# Mutating a nanobody against Sutterella TnpB

An arginine stands out on one helix of the target, a long, charged side chain with a leucine and a phenylalanine next in line. The target is the IS66 family insertion sequence element accessory protein TnpB from Sutterella, possibly a single domain of it.

Target sequence: MKLDFGDRRITIVLAPVDMRYGYAALSRFAQERLFIDPDGGGDVVVFVGKHRKTAKVIWSDVCGGWLLYRRLHQQKFARFMAKLESQTVLNFTADEVISFLDGKSKTG

Starting nanobody: QVQLVESGGGLVQPGGRLRLSCAASGFTSTINYMQWYRQSPGTERELVAAIQVLTGRADYGDSVKGRFTISRDNAKTTVYLEMNSLKPEDTATYYCSAFTWDGEYWGRGTQVTVSS

Computed backbone of the complex, before any changes:
Amino acid sequence: MKLDFGDRRITIVLAPVDMRYGYAALSRFAQERLFIDPDGGGDVVVFVGKHRKTAKVIWSDVCGGWLLYRRLHQQKFARFMAKLESQTVLNFTADEVISFLDGKSKTG
Amino acid sequence: QVQLVESGGGLVQPGGRLRLSCAASGFTSTINYMQWYRQSPGTERELVAAIQVLTGRADYGDSVKGRFTISRDNAKTTVYLEMNSLKPEDTATYYCSAFTWDGEYWGRGTQVTVSS
Repeated sequence: MKLDFGDRRITIVLAPVDMRYGYAALSRFAQERLFIDPDGGGDVVVFVGKHRKTAKVIWSDVCGGWLLYRRLHQQKFARFMAKLESQTVLNFTADEVISFLDGKSKTG
Repeated sequence: QVQLVESGGGLVQPGGRLRLSCAASGFTSTINYMQWYRQSPGTERELVAAIQVLTGRADYGDSVKGRFTISRDNAKTTVYLEMNSLKPEDTATYYCSAFTWDGEYWGRGTQVTVSS
């Protein structure tokens, strides 16, 4: 399957979200904490698990909501750097998100 | 240690303006999102504005769109809420919130009172 997010805005959530959550709970988090409604069709929201081996991606189209769950066997998703004195600005395109979900971006 | 400190609250007349600041310190993880909430006595806490620190994308509640602006200074880890055309209904305690990989953090709040 080839993913195409079109012109949707992409948000990566770096927070301790329970990765057992389904679409409804993840959507509610995005709405209540970020003012993002995945059912609106204009946004893709990526949730990365604490150990960076799992990700859940939610978005919607005209037919309904999607939840994509990705678990890597051997690798971890690209590491997000956090430093006390500085912030790392992480900007992702759709192609970078797809690459990230395949485990290619940081460790390649 | 980890702190969010709000400032800039006060008493202002209807139609007036205020600028709130939220300074973050002591964080060891990247702050991804910062928000402003408000709460009046007897009501639930209401999300007012949110900013994605990584991209600068700002989103607002319907009651404040066009009047409030959230912005950031990433070099200082400070977030601002510029409040214009203030109404008595905007009277509340305003809280800054942030979340990281480690959890969700809240400031102690700053009072905004809009009254003649």

Every structure and binding outcome here is a computer prediction, not a measurement. Nanobody numbering is sequential. Mutations are always in the binder, and each mutant is compared with the running best, initially the starting design, whose position on the target is uncertain.

## I31H + E104Q

Problem: What follows from histidine at CDR1 position 31 and glutamine at CDR3 position 104?

Solution: Predicted binding is reduced. One position becomes more polar and the other loses its charge, but neither design docks reliably, so contacts offer no explanation.

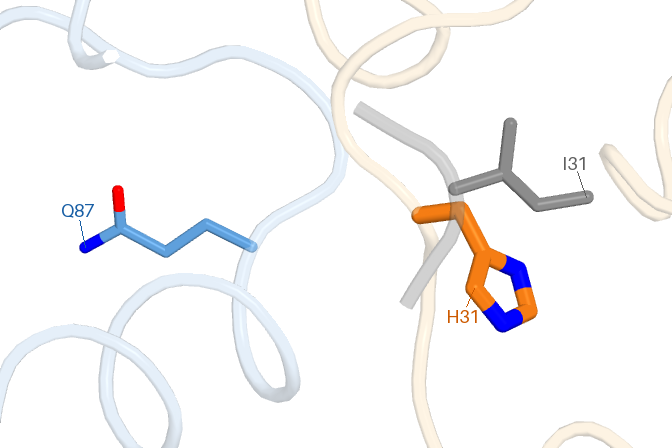
I31H near target Gln87, with the old side chain gray, the new one orange and target residues blue. The close-ups each come from a single predicted structure, whose polar contacts are dashed; the text follows the consensus of the predictions, so the two can differ.

## L54Y + G103R

Problem: How do tyrosine in CDR2 and arginine in CDR3 fare together?

Solution: The pair is predicted to impair binding. Both add bulk, and arginine replaces a flexible glycine, but the binder's placement stays too uncertain to blame either.

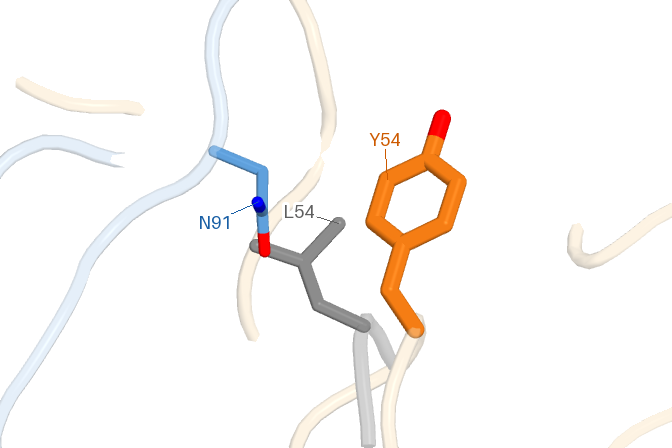
L54Y near target Asn91, with the designs superposed.

## D59L

Problem: What happens when CDR2's Asp59 becomes leucine?

Solution: Predicted binding is reduced. Exchanging a carboxylate for a hydrophobic branch of similar size produces no dependable interface.

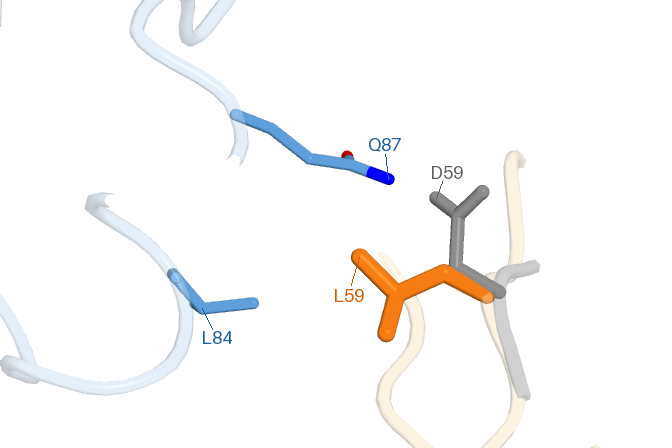
D59L near target Leu84 and Gln87, with the designs superposed.

## T30W

Problem: What does tryptophan do in place of CDR1's Thr30?

Solution: Predicted binding is essentially unchanged. The large ring offers more surface for packing, yet the binder still finds no definite position.

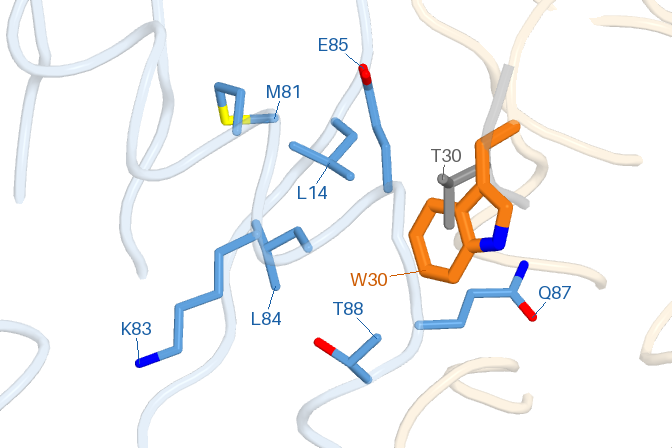
T30W among target residues including Leu14, Met81, Leu84 and Glu85.

## A50R + L54N

Problem: How does CDR2 respond to arginine at 50 and asparagine at 54?

Solution: This mutant is predicted to impair binding. Two nonpolar side chains become polar, with no trustworthy contacts to separate their effects.

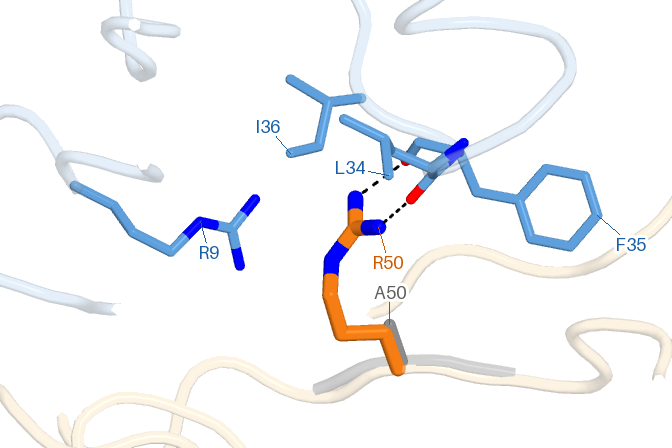
A50R near target Arg9, Leu34, Phe35 and Ile36, with the designs superposed.

## I31P

Problem: What is the effect of proline at CDR1 position 31?

Solution: Predicted binding is reduced. Proline restricts the backbone and may distort the loop, though the unresolved docking cannot confirm that.

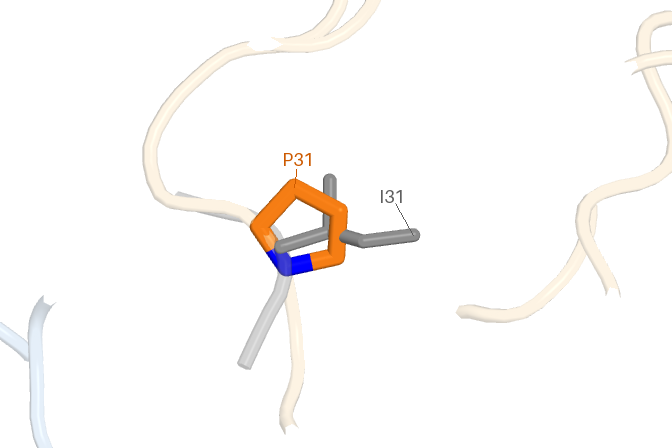
I31P in the superposed designs, with no target residue close enough to draw.

## G26R + Q35G

Problem: What if CDR1 gains arginine at 26 and glycine at 35?

Solution: The combination is predicted to impair binding. One end of the loop loses flexibility and the other loses a hydrogen-bonding side chain. Without a settled complex, the cause is unclear.

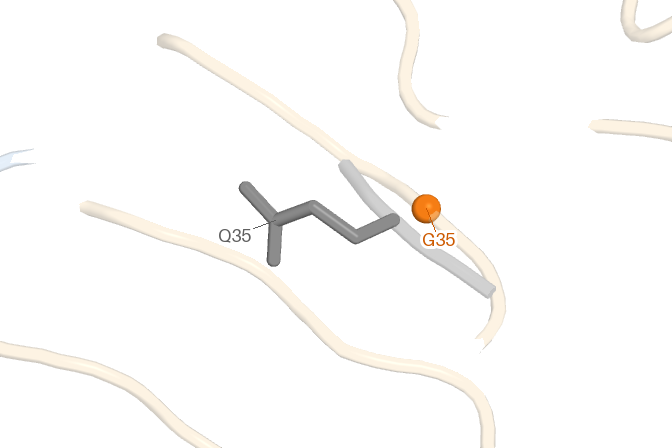
Q35G in the superposed designs, with no target residue within drawing range.

## Y33N + T100S

Problem: What comes of asparagine at CDR1 position 33 and serine at CDR3 position 100?

Solution: Predicted binding is reduced. The binder gives up an aromatic ring and a methyl group, and its location remains uncertain.

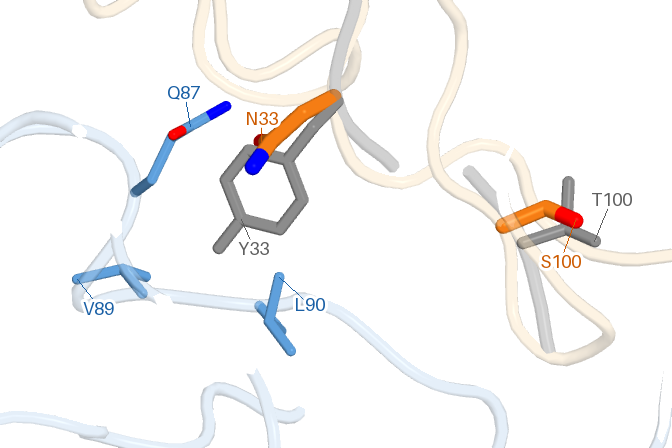
Y33N + T100S near target Gln87, Val89 and Leu90, with the designs superposed.

## D59Y

Problem: How does tyrosine compare with CDR2's Asp59?

Solution: Tyrosine is predicted to impair binding. Leucine did too, hinting that the small acidic side chain is useful, although no reliable contact shows why.

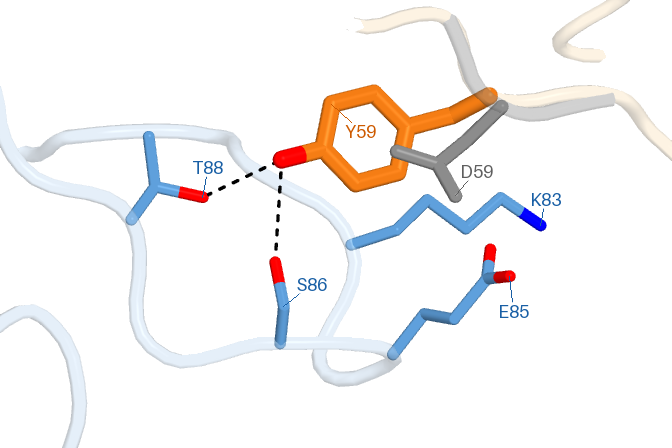
D59Y near target Lys83, Glu85, Ser86 and Thr88, with the designs superposed.

## N32D

Problem: What happens when CDR1's Asn32 becomes aspartate?

Solution: Predicted binding is reduced. Aspartate keeps the shape but adds charge and cannot donate a side-chain hydrogen bond. Docking is too doubtful to say which matters.

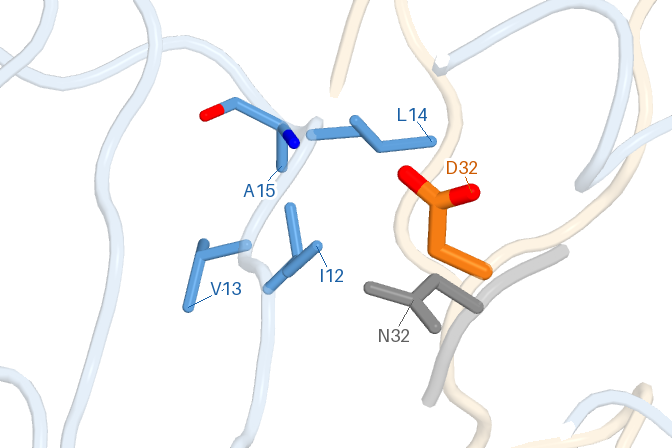
N32D beside target Ile12, Val13, Leu14 and Ala15.

## T30I

Problem: What does isoleucine do in place of CDR1's Thr30?

Solution: Predicted binding is improved, and T30I becomes the running best. The binder now takes a definite position, with Ile30 just grazing the target's helical Glu85. So light a contact hardly explains the gain. Since tryptophan made no difference, a compact, branched hydrophobe may suit this spot better than sheer bulk.

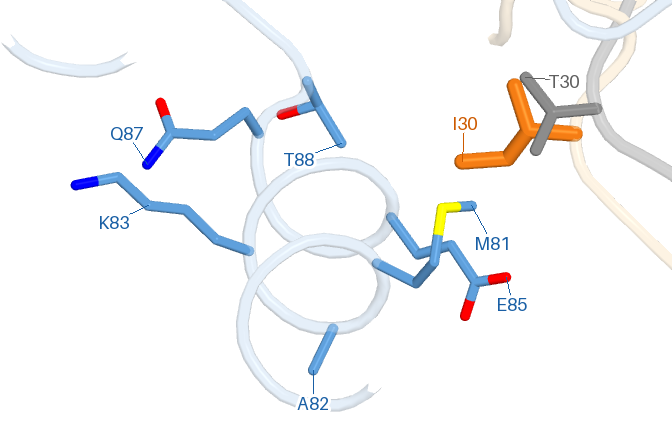
T30I near target residues including Met81, Lys83 and Glu85.

## R57D + F99S

Problem: What follows from aspartate at CDR2 position 57 and serine at CDR3 position 99?

Solution: Predicted binding is sharply reduced, and the defined interface disappears. In the running best, binder Arg57 forms a salt bridge with target Asp43, hydrogen-bonds to Thr11 and packs against Ile36 and the like-charged Arg9. Binder Phe99 rests against target Ala15, Phe29 and Leu34. Aspartate would repel Asp43, and serine offers little to that hydrophobic patch, so either could be responsible.

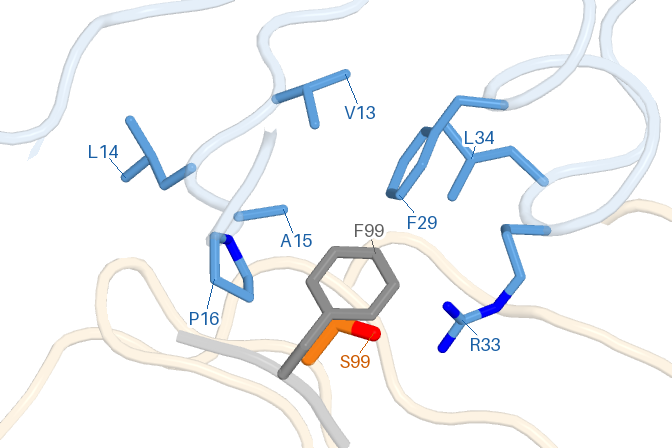
F99S near target residues including Ala15, Phe29 and Leu34, with the designs superposed.

## I30R + Q52N

Problem: How do arginine at CDR1 position 30 and asparagine at CDR2 position 52 fare?

Solution: They are predicted to impair binding severely, leaving the docking uncertain again. Arginine might seem a natural partner for target Glu85, but it displaces the helpful isoleucine. Asparagine, one carbon shorter, may miss the hydrogen bond that binder Gln52 makes to target Thr11. The two effects cannot be separated.

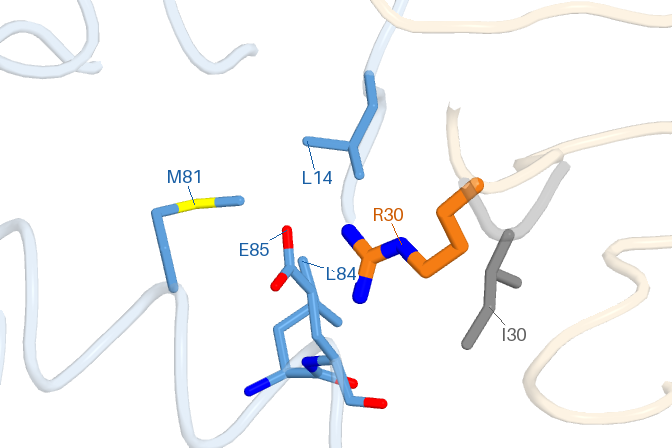
I30R near target Leu14, Met81, Leu84 and Glu85, with the designs superposed.

## A50M + D59F

Problem: What if CDR2 carries methionine at 50 and phenylalanine at 59?

Solution: Predicted binding is greatly reduced, and no dependable placement survives. In the running best, binder Ala50 lightly brushes target Arg33, Leu34 and Phe35, while Asp59 lies against Phe35. Larger side chains may crowd this surface, which would fit the earlier losses with enlargements at either position.

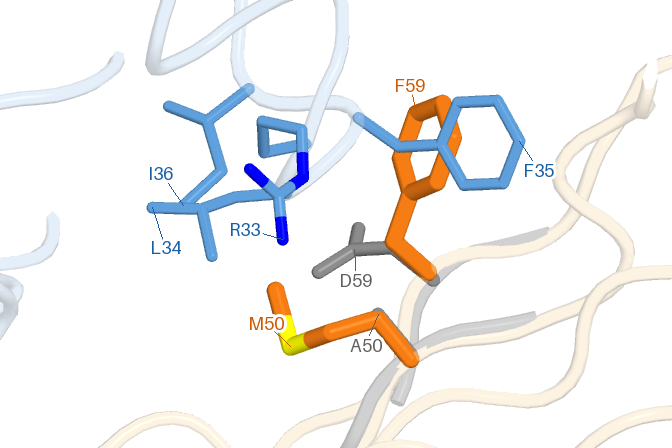
A50M + D59F near target Arg33, Leu34, Phe35 and Ile36, with the designs superposed.

## Y33F

Problem: What happens when CDR1's Tyr33 loses its hydroxyl?

Solution: Predicted binding is greatly improved, and Y33F joins T30I in the running best. Tyrosine packs against target Thr11 and Leu34. Phenylalanine keeps both and adds Ile12 and Val13, suggesting that a wholly nonpolar ring sits better against this largely hydrophobic strand.

Binder Ile30 also settles more firmly against target Glu85. The gain comes even though binder Arg57 loses its hydrogen bond to target Thr11 and binder Phe99 no longer packs against target Leu34.

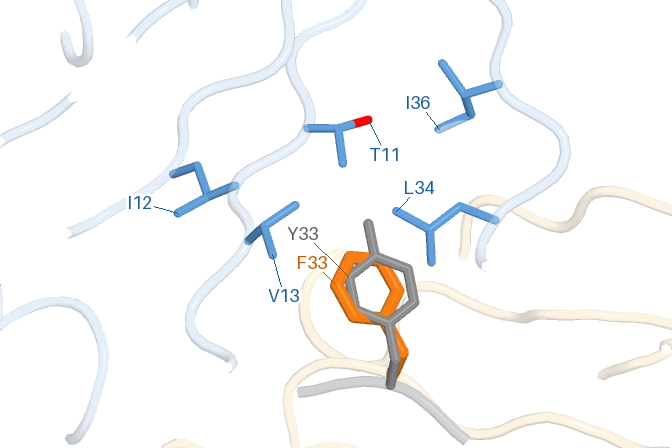
Y33F beside target Thr11, Ile12, Val13, Leu34 and Ile36.

## A50S + F99L

Problem: What comes of serine at CDR2 position 50 and leucine at CDR3 position 99?

Solution: Predicted binding is improved, and both mutations enter the running best. Alanine skims target Arg33 and Leu34, whereas serine skims only Leu34. Phenylalanine packs against target Ala15 and Arg33, whereas leucine only grazes those two and Leu34.

These lighter contacts do not explain the gain, but binder Asn32 acquires a hydrogen bond to the backbone of target Ala15. The pair may let CDR1 seat better, though neither mutation can be credited alone.

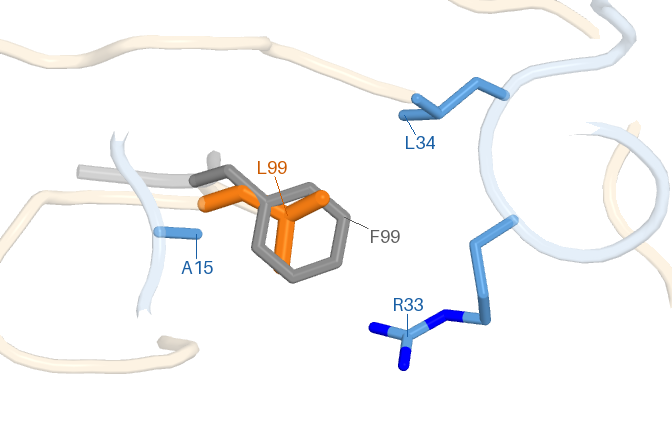
F99L near target Ala15, Arg33 and Leu34.

## W101N + E104Y

Problem: How does CDR3 fare with asparagine at 101 and tyrosine at 104?

Solution: The pair is predicted to improve binding and is carried into the running best. Tryptophan packs against target Leu14, Val48 and Arg52, of which asparagine keeps only Leu14. Glutamate's salt bridge to target Arg33 gives way to a tyrosine that packs against Ala15, Pro16, Phe29 and Arg33 and hydrogen-bonds to the Pro16 backbone.

That broad contact plausibly outweighs the losses, which include binder Asp59's packing against target Phe35, but the mutations are not tested separately.

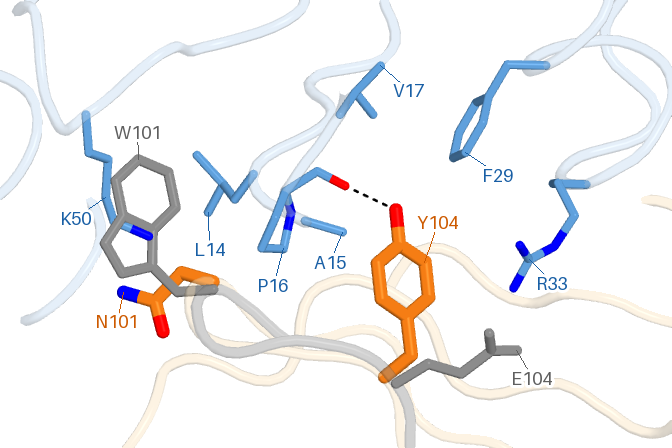
W101N + E104Y among target residues including Leu14, Ala15, Pro16, Phe29 and Arg33.

## The overall best design

The best design carries T30I + Y33F + A50S + F99L + W101N + E104Y. Its predicted binding is greatly improved over the start, and its interface is modelled with confidence.

Final sequence: QVQLVESGGGLVQPGGRLRLSCAASGFTSIINFMQWYRQSPGTERELVASIQVLTGRADYGDSVKGRFTISRDNAKTTVYLEMNSLKPEDTATYYCSALTNDGYYWGRGTQVTVSS

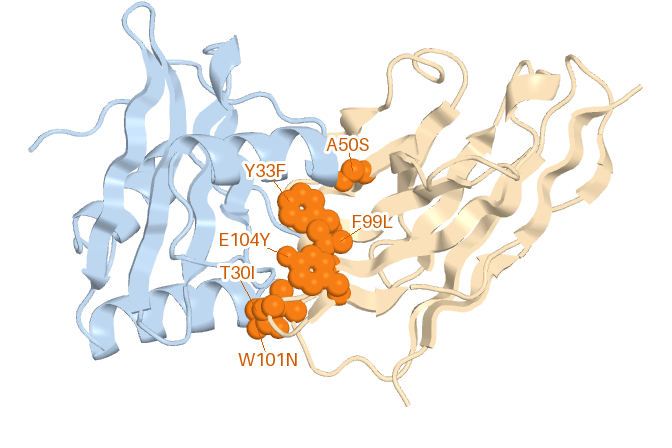
The final complex, with the target pale blue, the binder pale orange and side chains that differ from the start as orange spheres.

## What this target wants

Along the target's stretch from Thr11 to Pro16, the predictions favor nonpolar packing alongside neutral hydrogen-bonding groups. Binder Phe33 covers Thr11, Val13 and nearby Leu34, and branched Ile30 meets Leu14 and Glu85. Among the binder's amides, Asn32 bonds to the backbone of Ile12, Leu14 and Ala15, Gln52 bonds to Thr11, and Asn101 rests against Leu14.

Around target Arg33, the favored design places aromatic Tyr104 against the helix and neighboring loop, with Leu99 against target Ala15. Binder Gln35 bonds to the Arg33 backbone, framework Tyr37 also bonds to Arg33, and framework Leu47 packs against Arg33, Leu34 and Phe35. The binder's positive Arg57 pairs with target Asp43.

The predictions argue against a ring hydroxyl at binder position 33, proline at 31, aspartate at 32 and larger hydrophobes at 59. On the weaker evidence of paired mutations, they also disfavor bulk at 50, arginine at 30, a shorter amide at 52, a reversed charge at 57 and serine at 99.